# Designing a minibinder against a CopG family ribbon-helix-helix protein

The surface this binder covers is a helix rich in aromatic and charged side chains, the loop after it, and a second helix with exposed nonpolar residues. It belongs to a CopG family ribbon-helix-helix protein from Rubrivivax sp. All structures and binding effects here are model predictions, and experiments might show something different.

Target sequence: MSTTTVRLPEDLKLRLDKLAATDGKSTHAFMVEALADTADRIERQQAFEAEVKRRWQRFQRSGEYHTTDDLRAYAMALARGEEIDPPKPRKMIVPAHLKGPSRP

Starting binder, 65 residues: MKKEDIEDAADTFFDEAIKKTKSEDQKKLVKDNQKEVREMFENDIVNLDFVQFRVDFALQILEEN

Here is the predicted structure of the unmutated complex.
Amino acid sequence: MSTTTVRLPEDLKLRLDKLAATDGKSTHAFMVEALADTADRIERQQAFEAEVKRRWQRFQRSGEYHTTDDLRAYAMALARGEEIDPPKPRKMIVPAHLKGPSRP
Amino acid sequence: MKKEDIEDAADTFFDEAIKKTKSEDQKKLVKDNQKEVREMFENDIVNLDFVQFRVDFALQILEEN
């Protein structure tokens, strides 16, 4: 356990004191929980973005895909309660114009 | 009544997740996910691994709310 001192704007401190009191917590406990929640959210976002990049690279390498019709037939079978394997993927060379997860 | 179009079902699912998200940062992430999934369906080149992962992210948002 380590300690860090943080200077807060006066109005922010008063807001935190009031919110913590409403929640039945010390201001310290309220702040620690809020910071932990924020850190968890940011870490989850970073992990998500890293996994998106990895899966896109895997797609670029494999070229495996399905058409919408392939997936529609599969989804309809599942909705009917059928035990069915996912359709076999089609294969392609990924076109240069098909960009990754983010683009302007 | 019953949706047979996966694309429309996915869009509706993402719309619901967006409405339940209070953080503007997370809301933008879910909107970006929706856009990327929509683009794959529009191009008729759908990679399940990619789509499933983005749907799972939105599911986590819904479960947290």

The binder's third helix lies along the target's Phe48, Val52, Arg55 and Trp56, while the loop before it meets target residues 64 to 68. Each step makes replacements in the running best, initially this starting design.

## Step 1: p.Asp8Met, p.Ile45Leu and p.Phe50Tyr

With p.Asp8Met, p.Ile45Leu and p.Phe50Tyr, predicted affinity falls. In the starting binder, Asp8 has no lasting contact, Ile45 rests on the target's Tyr65 and Met92, and Phe50 on its Val52, Trp56 and Pro101. The variant cannot be placed reliably, and no single replacement can be blamed.

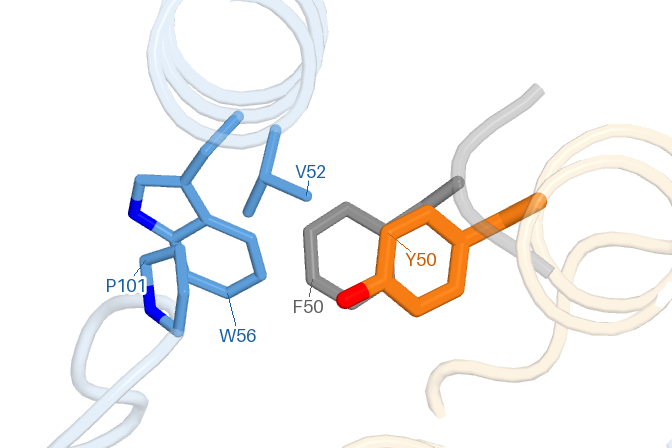
The p.Phe50Tyr replacement on the earlier pose, with the old side chain gray, the new one orange, and target Val52, Trp56 and Pro101 blue. In every panel, a dashed line is a polar contact in that particular model; only those that persist from model to model count as bonds in the text.

## Step 2: p.Glu39Asp, p.Asn47Ser and p.Phe53Tyr

The variant carrying p.Glu39Asp, p.Asn47Ser and p.Phe53Tyr scores below the running best. Its binding mode is uncertain. Binder Glu39 has no steady partner, but Asn47 touches target Phe59 and hydrogen-bonds to the backbone of target Glu64, which a shorter serine might not reach. Binder Phe53 sits among the target's Phe48, Glu51, Val52 and Arg55, where an added hydroxyl could also matter.

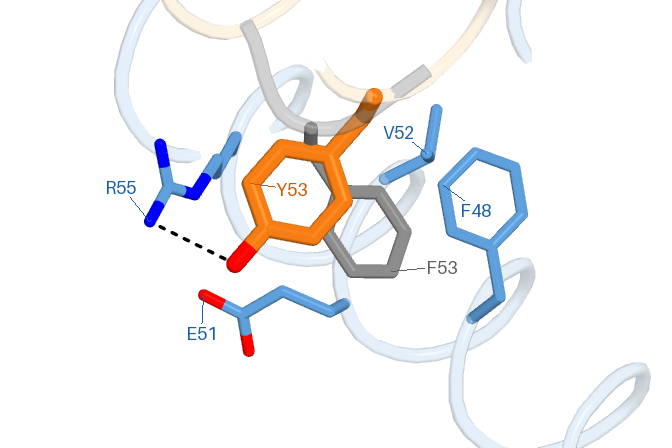
Binder p.Phe53Tyr beside target Phe48, Glu51, Val52 and Arg55.

## Step 3: p.Asp25Glu

Predicted affinity decreases with p.Asp25Glu. The aspartate, in the binder's second helix, only grazes target Arg41, and glutamate keeps its charge. The contacts do not explain why the complex becomes poorly defined.

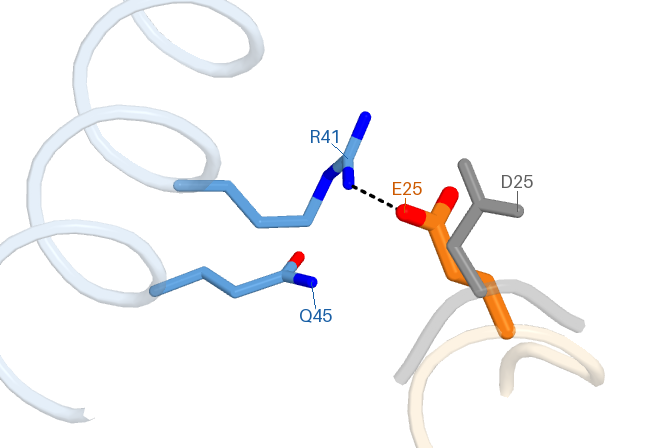
Binder p.Asp25Glu near target Arg41 and Gln45.

## Step 4: p.Val46Phe, p.Asp49Leu and p.Phe53Gln

Together, p.Val46Phe, p.Asp49Leu and p.Phe53Gln score below the running best. No dependable pose emerges. Binder Val46 pairs its backbone with target His66 and touches Leu71, where a ring may be too bulky. Leucine cannot make binder Asp49's salt bridges to target Arg55 and Arg58, and glutamine removes Phe53's aromatic face. Any of these could contribute.

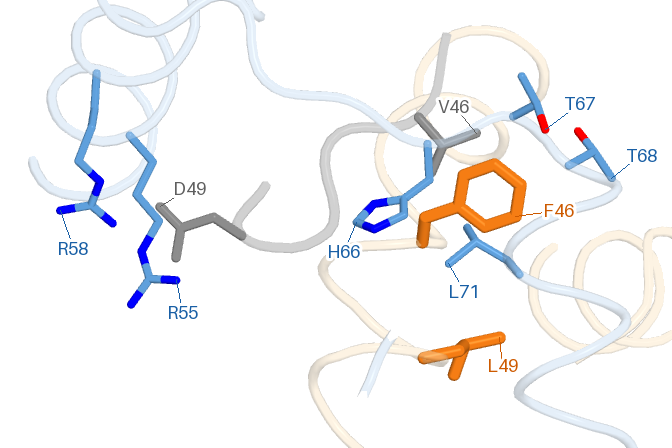
Binder p.Val46Phe and p.Asp49Leu on the earlier pose, with target Arg55, Arg58, His66 and Leu71.

## Step 5: p.Asp5Trp, p.Glu36Val and p.Asp49Thr

Predicted affinity falls after p.Asp5Trp, p.Glu36Val and p.Asp49Thr. Binder Asp5 lacks a steady partner, and Glu36 leans on target Pro101. The variant's placement is unresolved, but losing Asp49's charge beside the two target arginines is a plausible cost.

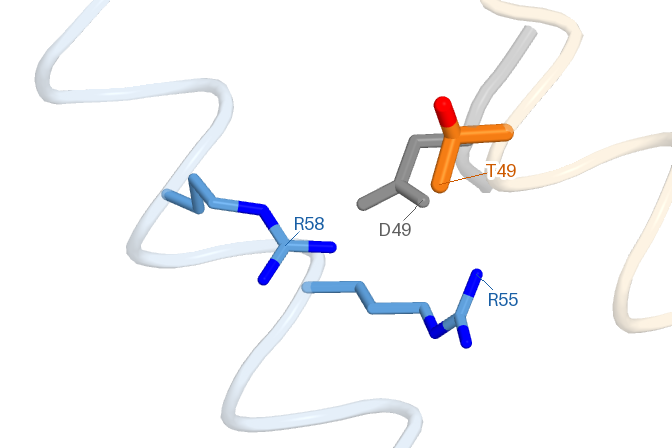
Binder p.Asp49Thr on the earlier pose, facing target Arg55 and Arg58.

## Step 6: p.Glu36Phe, p.Leu48Met and p.Phe53Ile

Combining p.Glu36Phe, p.Leu48Met and p.Phe53Ile decreases predicted affinity. The new contacts cannot be read with confidence. All three binder positions originally touch the target: Glu36 at Pro101, Leu48 at His66 and Leu71, and Phe53 along the helix. Staying hydrophobic at 48 and 53 may not compensate for changing shape.

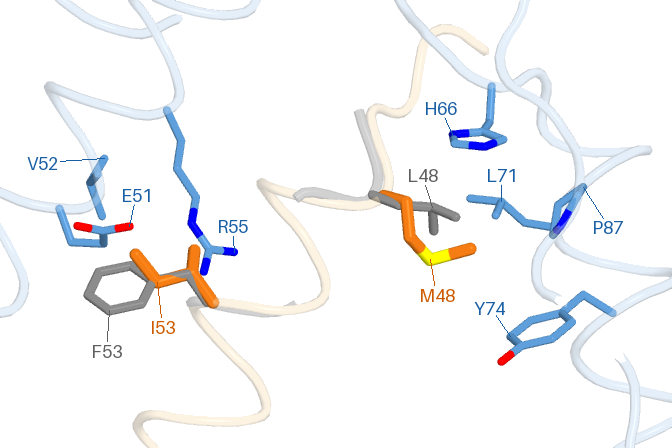
Binder p.Phe53Ile and p.Leu48Met near target Glu51, Val52, Arg55, His66 and Leu71.

## Step 7: p.Phe57Tyr

With p.Phe57Tyr, predicted affinity is essentially unchanged. Either ring lies against target Phe48, suggesting room for the hydroxyl but little use for it. Binder Met1 also gains a contact with target Arg72. The running best keeps phenylalanine.

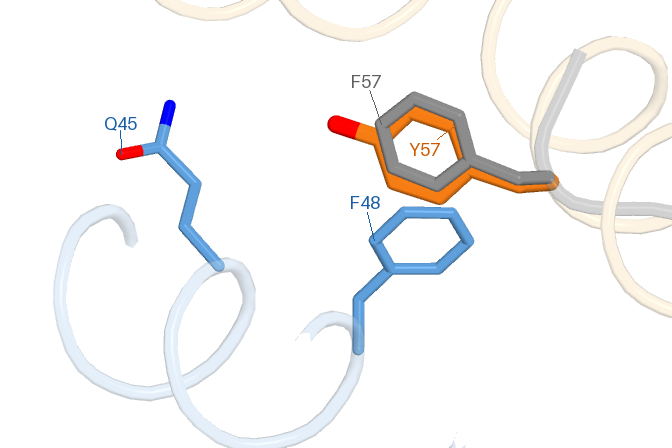
Binder p.Phe57Tyr beside target Gln45 and Phe48.

## Step 8: p.Leu29Lys

On its own, p.Leu29Lys scores below the running best. The leucine, in the binder's second helix, rests against target Gln45. Lysine trades a compact nonpolar group for a flexible charged one, but without a trustworthy pose the cause stays unclear.

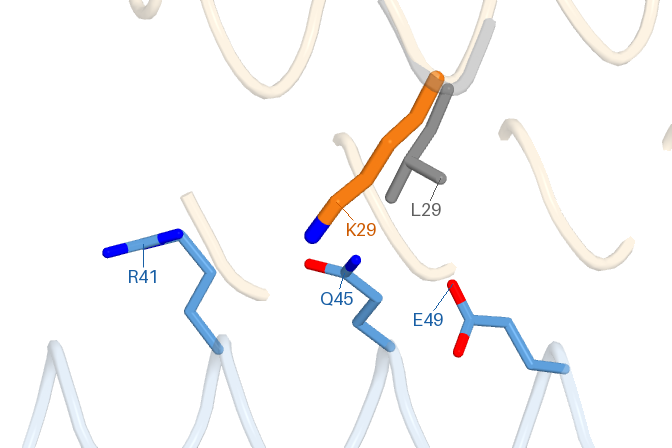
Binder p.Leu29Lys on the earlier pose, near target Arg41, Gln45 and Glu49.

## Step 9: p.Glu4Ile, p.Asp49Asn and p.Phe53Leu

Predicted affinity decreases with p.Glu4Ile, p.Asp49Asn and p.Phe53Leu. The model finds no convincing arrangement. Binder Glu4 only brushes target Arg72, so the other two replacements are likelier causes: asparagine keeps Asp49's shape without its charge, and leucine offers less surface than Phe53.

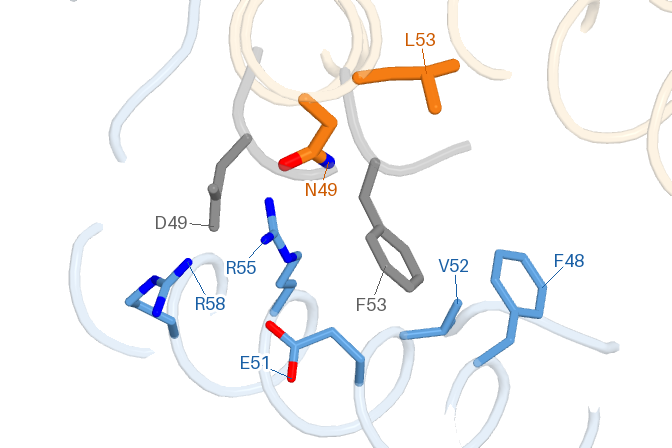
Binder p.Phe53Leu and p.Asp49Asn on the earlier pose, with target Phe48, Val52, Arg55 and Arg58.

## Step 10: p.Phe50Tyr

Predicted affinity rises sharply with p.Phe50Tyr alone. The ring, early in the binder's third helix, keeps target Val52 and Trp56 and exchanges Pro101 for Arg55. Elsewhere, binder Met40 gains target Phe59, while Glu36 leaves Pro101. Tyrosine may suit this partly polar site by combining an aromatic face with a polar tip, although no new hydrogen bond appears.

This design becomes the running best. The decline in step 1 therefore probably comes from the accompanying replacements or their combination with this one.

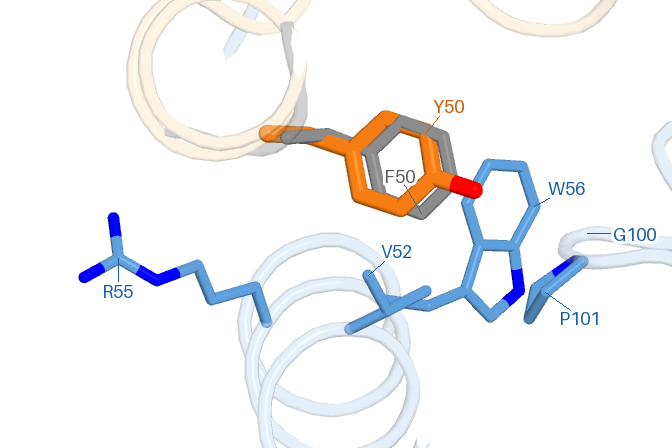
Binder p.Phe50Tyr with target Val52, Arg55, Trp56 and Pro101.

## Step 11: p.Gln26Ser, p.Leu48Met and p.Arg54Asn

The set p.Gln26Ser, p.Leu48Met and p.Arg54Asn scores far below the running best. Its pose is unreliable. Beforehand, binder Gln26 skims target Arg44, Leu48 meets His66 and Leu71, and Arg54 lies on Val52. Shortening or reshaping these side chains could loosen packing, but their effects cannot be separated.

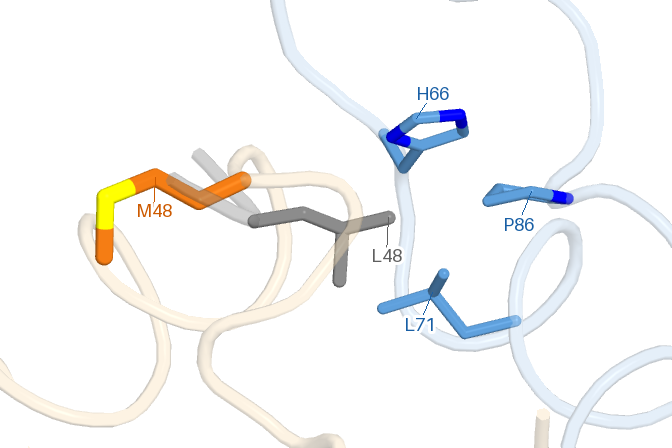
Binder p.Leu48Met on the earlier pose, with target His66, Leu71 and Pro86.

## Step 12: p.Glu7Leu

With p.Glu7Leu, predicted affinity falls steeply. Glu7, in the binder's first helix, makes no persistent target contact, so the contacts do not explain why the model can no longer settle on a complex.

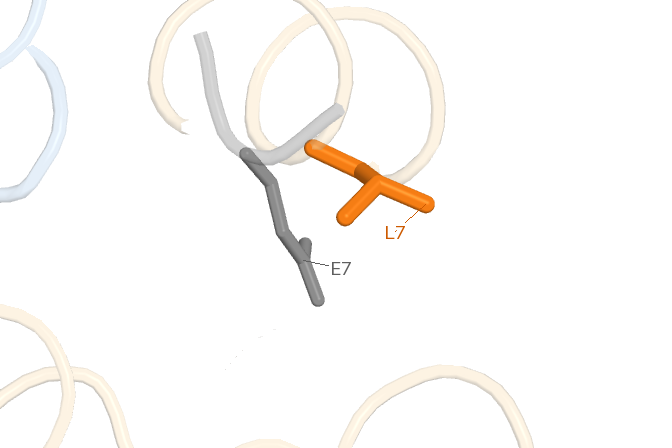
Binder p.Glu7Leu, with no target residue close enough to draw.

## Step 13: p.Met40Leu

Making p.Met40Leu brings a large decrease in predicted affinity. The methionine, in the binder's second helix, nestles against target Trp56 and Phe59. The variant has no well-defined pose; perhaps branched leucine cannot follow these rings as a flexible, sulfur-containing chain can.

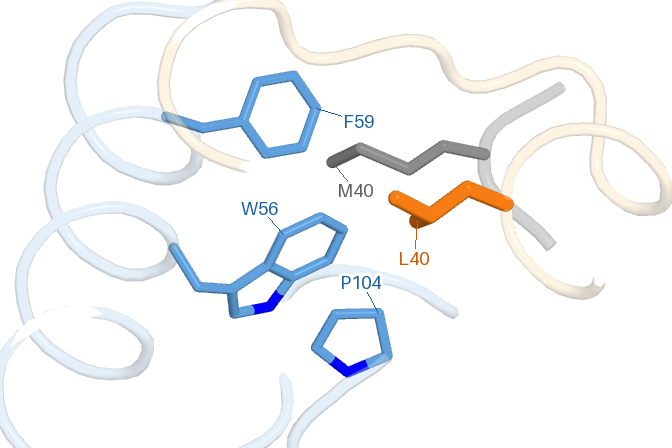
Binder p.Met40Leu near target Trp56, Phe59 and Pro104.

## Step 14: p.Glu24Lys

The charge reversal p.Glu24Lys scores about level with the running best. Neither side chain at this second-helix position engages the target steadily, which probably explains the tolerance. Glutamate stays.

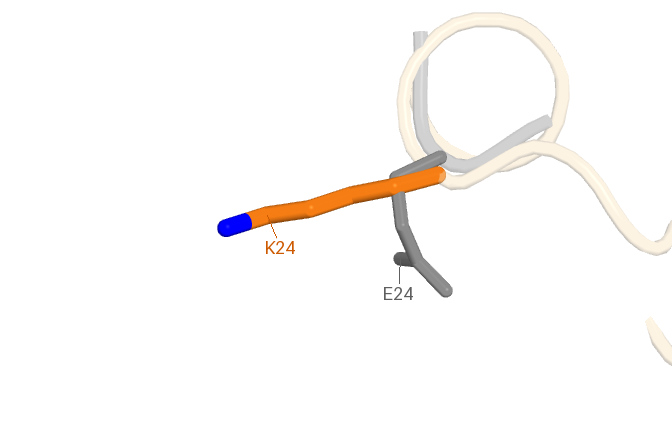
Binder p.Glu24Lys, with no target residue close enough to draw.

## Step 15: p.Ile6Phe, p.Glu7Leu and p.Leu29Lys

Predicted affinity increases with p.Ile6Phe, p.Glu7Leu and p.Leu29Lys. Binder Ile6 touches only target Arg72 in the running best, whereas the larger Phe6 spreads over Thr68, Leu71 and Ala75. Binder Leu7 still has no steady contact. Binder Lys29 gives up leucine's packing on target Gln45 and Phe48 and forms a salt bridge with Glu49.

Elsewhere, binder Gln26 hydrogen-bonds to target Gln45, and binder Phe57 adds target Glu49 and Val52. Binder Asp25 loses a salt bridge to target Arg41, and binder Asn33 leaves target Phe48.

All three replacements enter the running best, though none can take the credit alone. Since p.Glu7Leu and p.Leu29Lys each lower predicted affinity singly in earlier designs, their effects appear to depend on context.

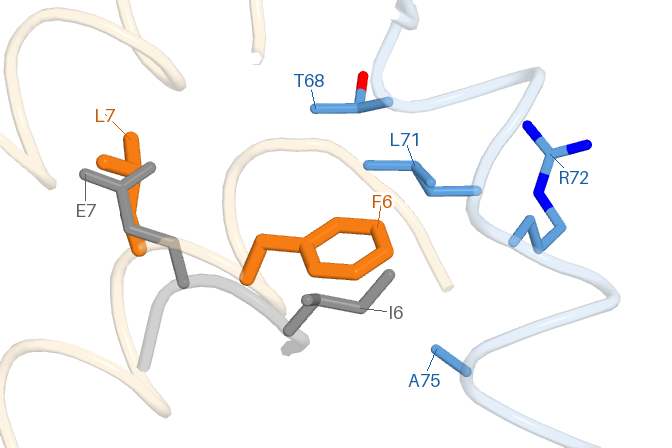
Binder p.Ile6Phe and p.Glu7Leu with target Thr68, Leu71, Arg72 and Ala75.

## Step 16: p.Phe53Tyr

Predicted affinity falls with p.Phe53Tyr. The ring retains target Phe48, Glu51, Val52 and Arg55, but binder Phe57 loses target Glu49 and Val52, and binder Gln60 loses target Phe48. Accommodating the hydroxyl may shift the third helix slightly. Phenylalanine stays.

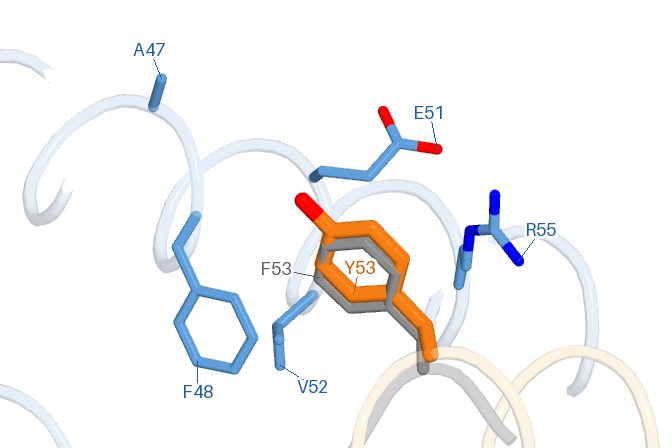
Binder p.Phe53Tyr among target Phe48, Glu51, Val52 and Arg55.

## The final design

The overall best, from step 15, carries p.Ile6Phe, p.Glu7Leu, p.Leu29Lys and p.Phe50Tyr. It scores far above the start and has a confidently predicted interface.

Final sequence: MKKEDFLDAADTFFDEAIKKTKSEDQKKKVKDNQKEVREMFENDIVNLDYVQFRVDFALQILEEN

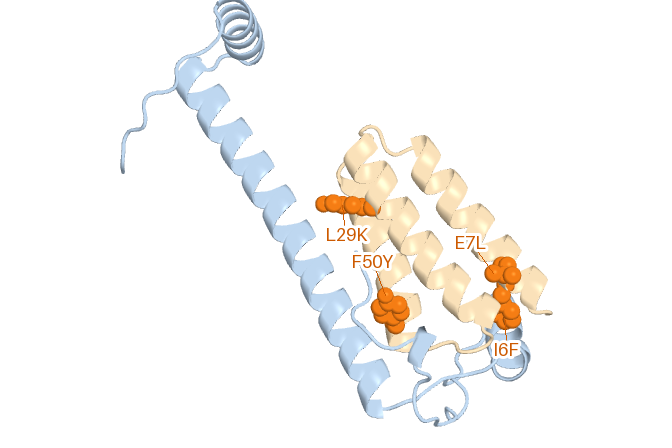
The final complex, with the target pale blue, the binder pale orange and the replaced side chains as orange spheres.

## What this target wants from a binder

The predictions favor aromatic side chains along the target's Phe48-to-Trp56 face: tyrosine at binder position 50, phenylalanine at 53, and either at 57. Flexible methionine at binder position 40 suits target Trp56 and Phe59.

In the models, binder Asp44, Val46 and Asn47 hydrogen-bond to the target loop, flanked by nonpolar Ile45 and Leu48, while acidic Asp49 pairs with target Arg55 and Arg58. Binder Phe6 over target Leu71 and Lys29 opposite target Glu49 are favored as a set with Leu7.

The predictions argue against leucine at 40, tyrosine at 53, glutamate at 25, and Leu7 or Lys29 introduced alone. Removing the charge at 49, the ring at 53 or the leucine at 48 also looks unfavorable, although those replacements are only tested alongside others.